Substitutions in a minibinder against a Klebsiella short-chain dehydrogenase/reductase

A helix-borne tryptophan is the most distinctive residue of this site on the Klebsiella short-chain dehydrogenase/reductase SDR, where helices flank an exposed β-strand. All structures and binding outcomes described here were computed, and none was measured.

Target sequence: MADASDITSIAELIREVEVETGGVDVLHFNAAAMHDGNLDTQSVAGFIEDLSTNIGAVYAAIKAVTPRMAARGEGAILLTGGMFATQPHPEYLTLSIGKAGLLNLTHGLFPVLKAQNIHLSIVTVGAYVTPGSAEAREIADLFWQQYRQPSAQWTAEAFYPVPHHQ

Starting binder, 73 residues: MIFSILKKLRKLSKEVFYYVVKLGDNVSLLLIRMKNRKNREVFAEAIELVFDLSSGDPKYIEELEEEEEEEEE

The predicted pose of the binder on its target:
Amino acid sequence: MADASDITSIAELIREVEVETGGVDVLHFNAAAMHDGNLDTQSVAGFIEDLSTNIGAVYAAIKAVTPRMAARGEGAILLTGGMFATQPHPEYLTLSIGKAGLLNLTHGLFPVLKAQNIHLSIVTVGAYVTPGSAEAREIADLFWQQYRQPSAQWTAEAFYPVPHHQ
Amino acid sequence: MIFSILKKLRKLSKEVFYYVVKLGDNVSLLLIRMKNRKNREVFAEAIELVFDLSSGDPKYIEELEEEEEEEEE
């Protein structure tokens, strides 16, 4: 939920970057919880605000970036998901819901954007990741693989750590 | 205010342009122009940076802005 004072919002930012660079080839979005919150401690107003940033912001970014990607016939939108999407943690209520929202959004828009030659993909991270860690680089390499995936092989999801089978 | 642009950081090179933007206190948006579609290293660097920022360290953004976001060494 943005108000009128947010016209320098995500859409305007993306427009400015498009003009400066000639186009955006990859949009990557990541949200992390800076706080915990459960049924007892999470205010209603804070809940709504968290969802706006964790889900609303990515939708606004996707909506803003896809017209020019579609016009060029190429683009990638890469989201950081998390295991909380399907294994929610009651102490991280809004992060859990946010990750579920991203997963749902990805599956809902994947075929629509694929038809426009845009790869929307989410990497579900099931590990704790610290700055500069091997895990962080391995996840970055997985996003690279999604970016470079031939269109005939595009997937909506990838998982870290990589599953062996089943 | 749900979407505040707190920090904006960019790295510009002849092969890859990227912008890292922190939205509010917990969201990072990365916008990449890939002039060289084979430059895995700069792509991975950009993703690692966004992932690191999303682990909740806002001062990491401040440090990168001071480097001017080119190959400062």

The binder's third strand paired with the target strand running from Asp25 to Ala32, and its first helix lay against the target helix bearing Trp144. Each variant was made from, and compared with, the best design so far, called the working design. All substitutions were in the binder, and they were carried forward only where stated.

With lysine in place of Ser54, in the first helix, predicted affinity held. A hydrogen bond to target Asn30 gave way to packing against target Ala32, suggesting that a flexible side chain could trade one contact for the other.

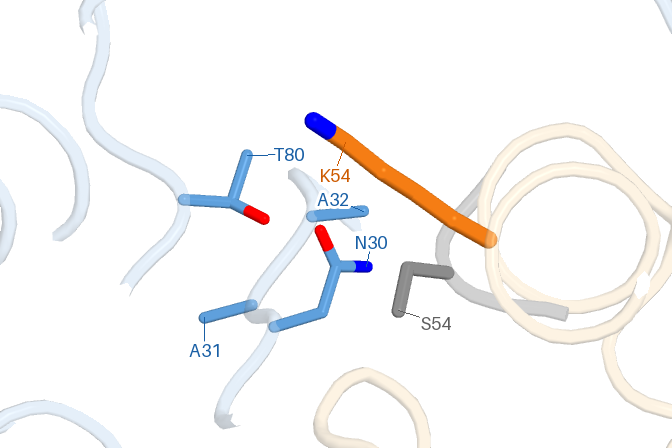
Lysine in place of Ser54 near target Asn30 and Ala32, with the old side chain gray, the new one orange and target residues blue. Here and below, any dashes link polar atoms that lie close in one sampled model; only those that persist from model to model count as bonds in the text.

Serine in place of Arg33, in the third strand, looked like a downgrade in silico. Arginine had formed a salt bridge with target Asp25, despite the like charge of target Arg72 nearby. Serine still touched target Thr21 and hydrogen-bonded to the backbone of target Gly23, but this apparently could not replace the charge pair.

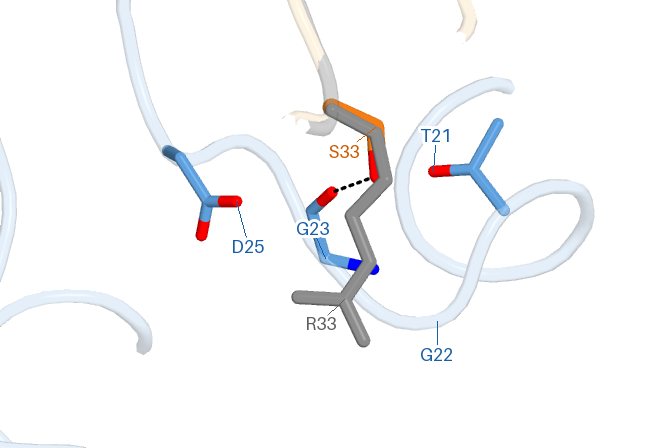
Serine in place of Arg33, with target Thr21, Gly23 and Asp25.

The predicted effect of glutamine in place of Met34, in the same strand, was neither stronger nor weaker binding. The backbone hydrogen bond to target Asp25 survived, while packing against target Asp25, Trp144 and Tyr147 disappeared. The main chain seemed to matter more here than the hydrophobic side chain.

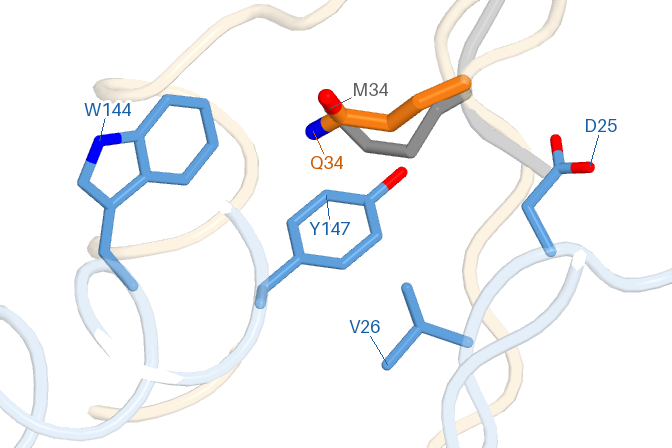
Glutamine in place of Met34, with target Asp25, Trp144 and Tyr147.

With valine in place of Leu23 in the second strand and alanine in place of Ser28 in the third, modelled binding was on par with the working design. The shorter valine left target Ile10 and only grazed target Thr53 and Ala57. Alanine kept the backbone pairing with target Asn30, which needs no hydroxyl.

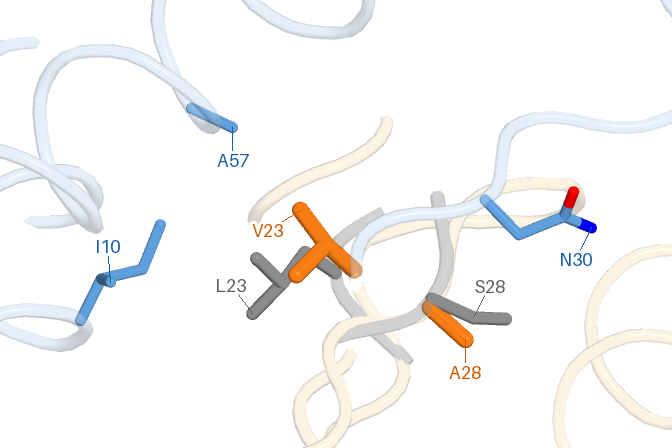
Valine in place of Leu23 and alanine in place of Ser28, with target Ile10, Asn30 and Ala57.

For the variant with isoleucine in place of Phe3 and leucine in place of Arg10, predicted binding strength persisted. Phe3, in the N-terminal loop, had only brushed target Asp6 and Thr53, and Arg10, in the first strand, had no stable partner. Neither replacement found one, so little was apparently at stake in this pose.

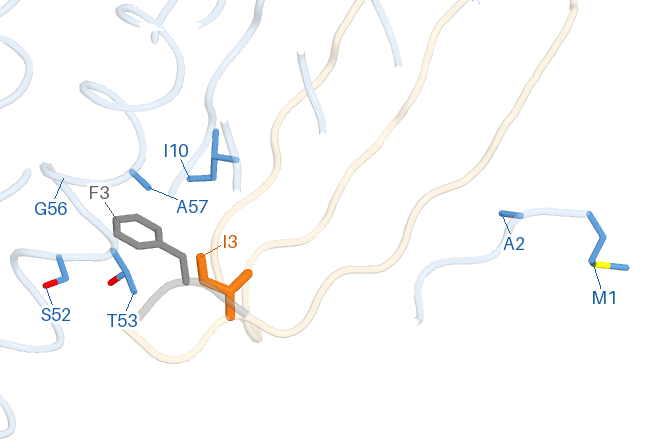
Isoleucine in place of Phe3, with target Ile10, Ser52, Thr53, Gly56 and Ala57.

When histidine was introduced in place of Leu30 and asparagine in place of Arg33, both in the third strand, predicted binding weakened. Histidine retained the pairing and packing with target His28. Asparagine hydrogen-bonded to the backbone of target Thr21 and Gly23 but, like serine, lacked the Asp25 salt bridge. That loss was a plausible cause, although a cost from histidine could not be excluded.

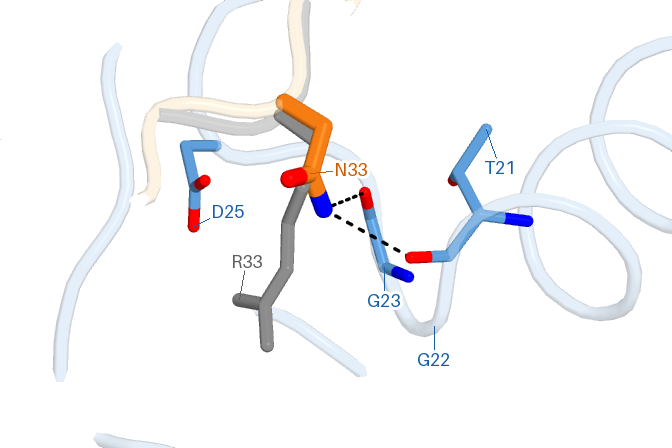
Asparagine in place of Arg33, with target Thr21, Gly23 and Asp25.

With aspartate in place of Asn39 and valine in place of Ala44, computed affinity stayed level. Loop position 39 remained at the fringe of target Trp144. In the first helix, valine kept alanine's contact with target Arg137 and also reached target Ala140, so there seemed to be room for a little more bulk.

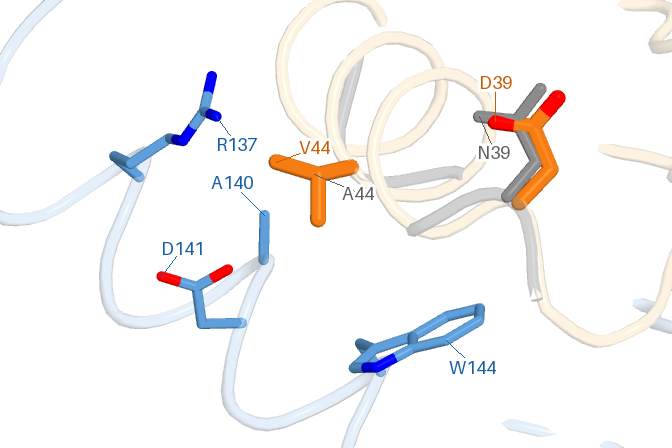
Aspartate in place of Asn39 and valine in place of Ala44, with target Arg137, Ala140 and Trp144.

Isoleucine in place of Asn39 looked like a wash in silico. The pose shifted, with binder Lys38 gaining contact with target Tyr147 and binder Met34 losing it. Isoleucine itself hardly met target Trp144, consistent with a peripheral position indifferent to polarity.

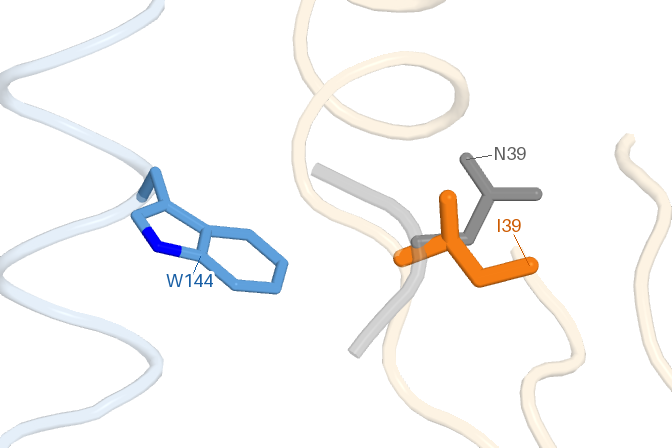
Isoleucine in place of Asn39, beside target Trp144.

The predicted effect of tryptophan in place of Ile32, in the third strand, was that binding weakened. Backbone pairing with target Asp25 and Val26 remained, as did packing on Val26. However, binder Arg33 lost its hydrogen bond to target Thr21 and binder Val27 left target Thr53, suggesting that the large ring disturbed the strand's seating.

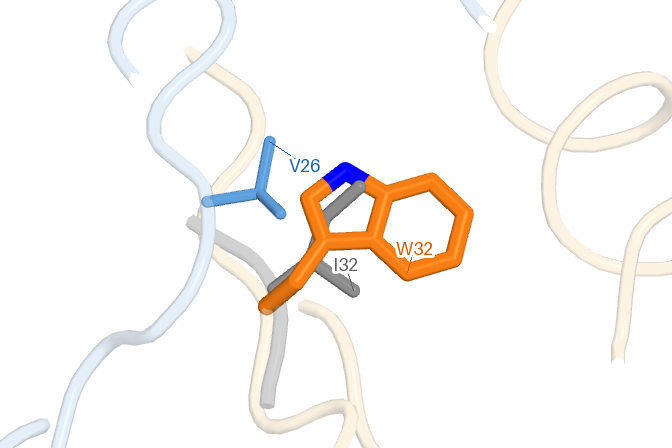
Tryptophan in place of Ile32, beside target Val26.

With leucine in place of Ile32, predicted binding was better than that of the working design. Local contacts with target Asp25 and Val26 were unchanged and did not explain the gain. Farther away, binder Met1 settled on target Gly56 and Ala57, and binder Phe3 paired with the backbone of target Thr8, while binder Asn26 and Val27 shed some contacts. Leucine may have fitted better than either β-branched isoleucine or bulky tryptophan. This variant became the working design.

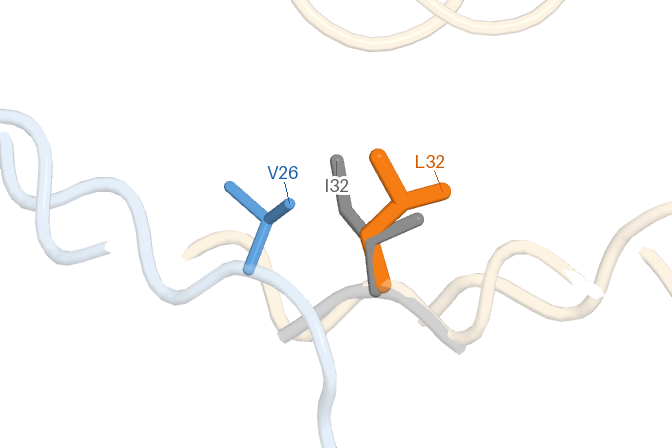
Leucine in place of Ile32, beside target Val26.

For the variant with phenylalanine in place of Ser54, predicted binding strength fell. The ring packed against target Asn30 and Ala32, the Asn30 hydrogen bond vanished, and the new contacts of binder Met1 and Phe3 were lost. Since lysine had earlier given up that bond without penalty, rigid bulk was the likelier problem.

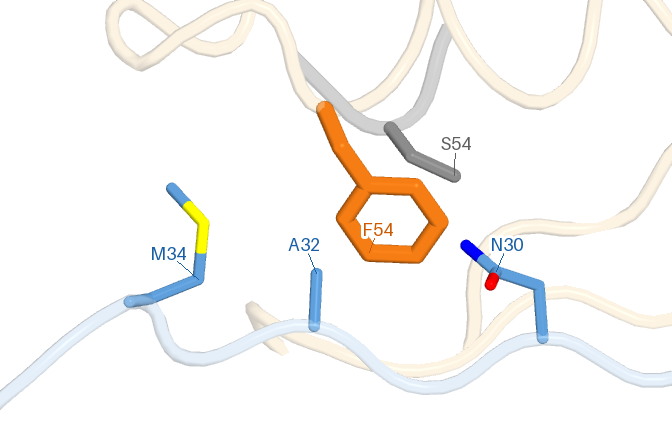
Phenylalanine in place of Ser54, with target Asn30, Ala32 and Met34.

When methionine was introduced in place of both Arg10 and Lys38, modelled binding weakened sharply. In this working design, Arg10 formed a salt bridge with target Glu20, which methionine could not maintain. Loop position 38 stayed marginal to target Trp144 and Arg148. The pose shifted and the N-terminal pairing with target Asp6 and Thr8 broke. Arg10, replaceable earlier, may have mattered once it had a partner, but the substitutions were not separated.

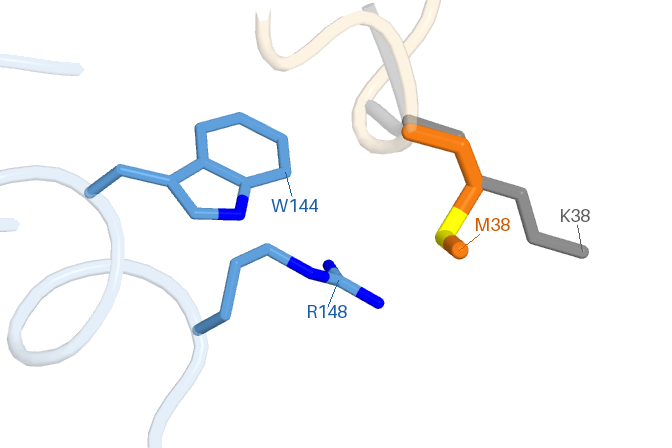
Methionine in place of Lys38, with target Trp144 and Arg148.

With glutamine in place of Arg40 and tryptophan in place of Glu41, both in the first helix, predicted affinity dropped steeply. The original residues had formed salt bridges with target Asp141 and Arg137, respectively. Glutamine hydrogen-bonded to target Trp144 and tryptophan lay against Arg137, but neutral contacts seemed a poor exchange for complementary charges. Binder Met1 and Phe3 also lost contacts.

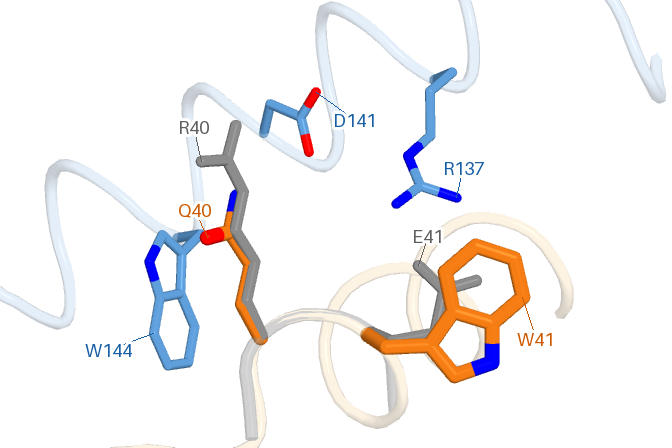
Glutamine in place of Arg40 and tryptophan in place of Glu41, with target Arg137, Asp141 and Trp144.

Tryptophan in place of Arg37, together with aspartate in place of Glu41, looked like a major downgrade in silico. Loop residue Arg37 had formed a salt bridge with target Glu74 and a backbone hydrogen bond with target Arg148, whereas tryptophan packed on target Tyr147 in a shifted pose. Aspartate kept the bridge to target Arg137, making the loss of arginine the more plausible, though unproven, cause.

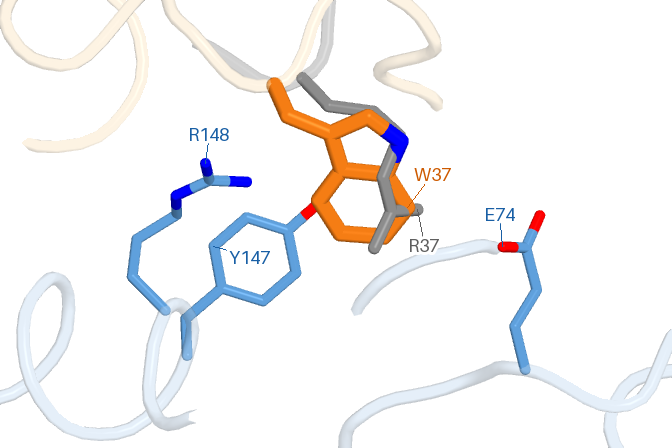
Tryptophan in place of Arg37, with target Glu74, Tyr147 and Arg148.

The computed effect of alanine in place of Leu29 and asparagine in place of Lys59 was that binding weakened. In the third strand, leucine had packed on target Leu27, while alanine touched target Phe29 instead. Binder Leu31 also left Leu27, and the N-terminal pairing broke. Lys59, in the second helix, had merely skimmed target Pro131, and asparagine made no lasting contact, so thinner hydrophobic packing was the readier explanation.

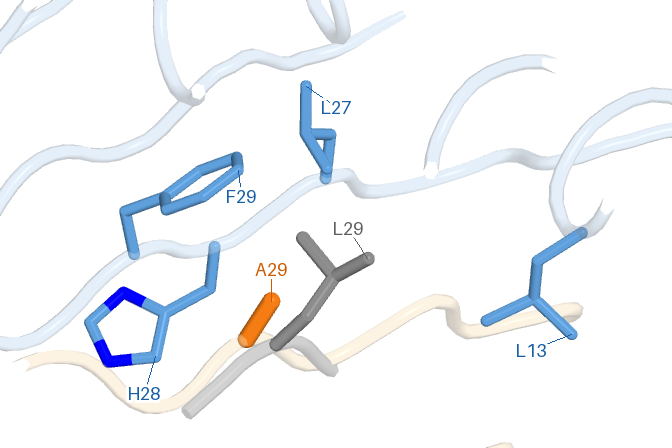
Alanine in place of Leu29, with target Leu13, Leu27 and Phe29.

With threonine in place of Phe43 and methionine in place of Phe51, both in the first helix, predicted binding was far worse than that of the working design. Phe43 had sat among target Val26, Leu78, Phe143, Trp144 and Tyr147, and Phe51 against target Ile139. The variant could not be placed reliably on the target, so its contacts were unknown. Removing both rings probably stripped the helix of its hydrophobic anchoring, though their separate contributions were unresolved.

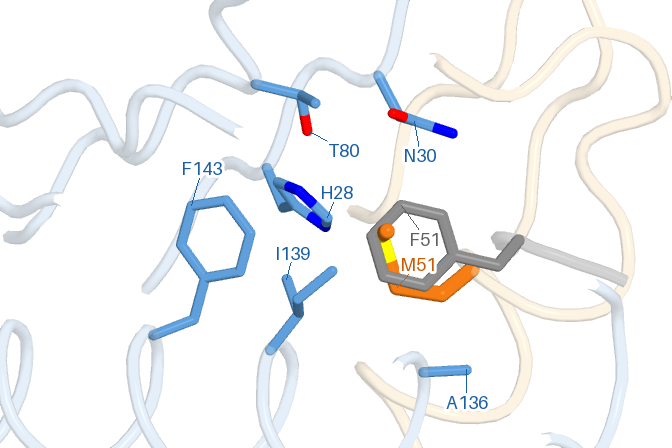
Methionine in place of Phe51, with target Ala136, Ile139 and Phe143.

For the variant with phenylalanine in place of Arg33, computed binding strength shrank greatly. The salt bridge to target Asp25 was again lost, and the pose moved. Phenylalanine packed on target Val26 and His28 and paired with the Val26 backbone, previously the partner of binder Leu32. This suggested that the strand had slipped out of register.

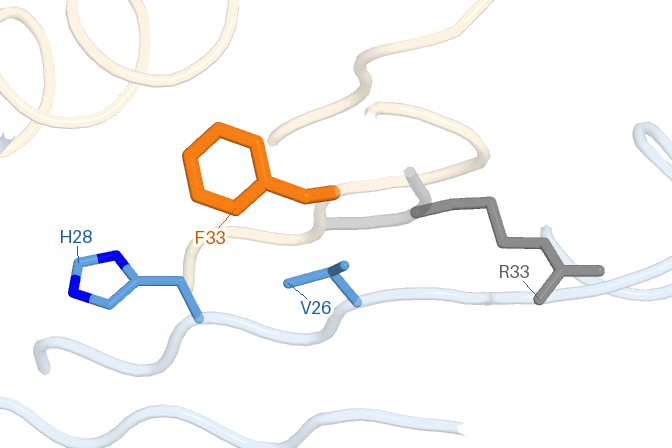
Phenylalanine in place of Arg33, with target Val26 and His28 and the old binder overlaid on the new pose.

When leucine was introduced in place of Tyr19 and alanine in place of Ser55, predicted binding improved. In the second strand, tyrosine had touched target Val17 and hydrogen-bonded to target Glu20. Leucine packed instead on target Leu13, while binder Phe17 took up Val17. In the first helix, alanine kept serine's contact with target Pro131, and binder Phe51 gained target Ala136. Better hydrophobic fit may have outweighed the lost hydrogen bond, but neither substitution could be credited alone. Both were carried forward.

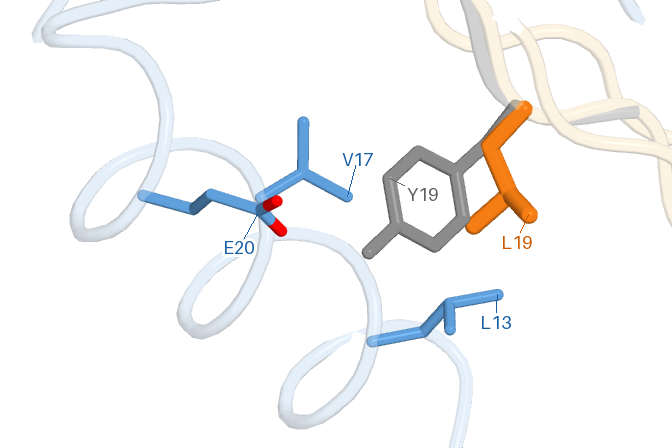
Leucine in place of Tyr19, with target Leu13, Val17 and Glu20.

This variant, combining Leu19, Leu32 and Ala55, was the best overall. Its modelled interface was confident, and it was predicted to bind far better than the starting design.

Final binder: MIFSILKKLRKLSKEVFYLVVKLGDNVSLLLLRMKNRKNREVFAEAIELVFDLSAGDPKYIEELEEEEEEEEE

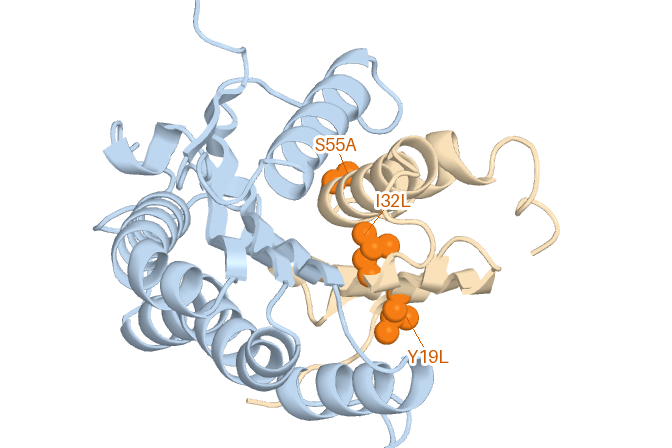
The final complex, with the target pale blue, the binder pale orange and side chains differing from the start as orange spheres.

Overall, the predictions favored a binder strand paired in register with target Asp25 to Ala32, with leucine at position 32 and hydrophobic side chains at 29 and 31 against target Leu27. They favored arginine at 33 facing target Asp25, the best-supported charge preference. Paired substitutions pointed less directly to aromatic rings at binder positions 43 and 51, leucine at 19 beside target Leu13, and alanine at 55 beside target Pro131. They also supported binder Arg10, Arg37, Arg40 and Glu41 opposite target Glu20, Glu74, Asp141 and Arg137, respectively. Binder positions 34 and 39 tolerated the changes tried. The predictions disfavored aromatic bulk at binder positions 32, 33 and 54, shrinking the hydrophobic anchors, and trading salt bridges for neutral contacts.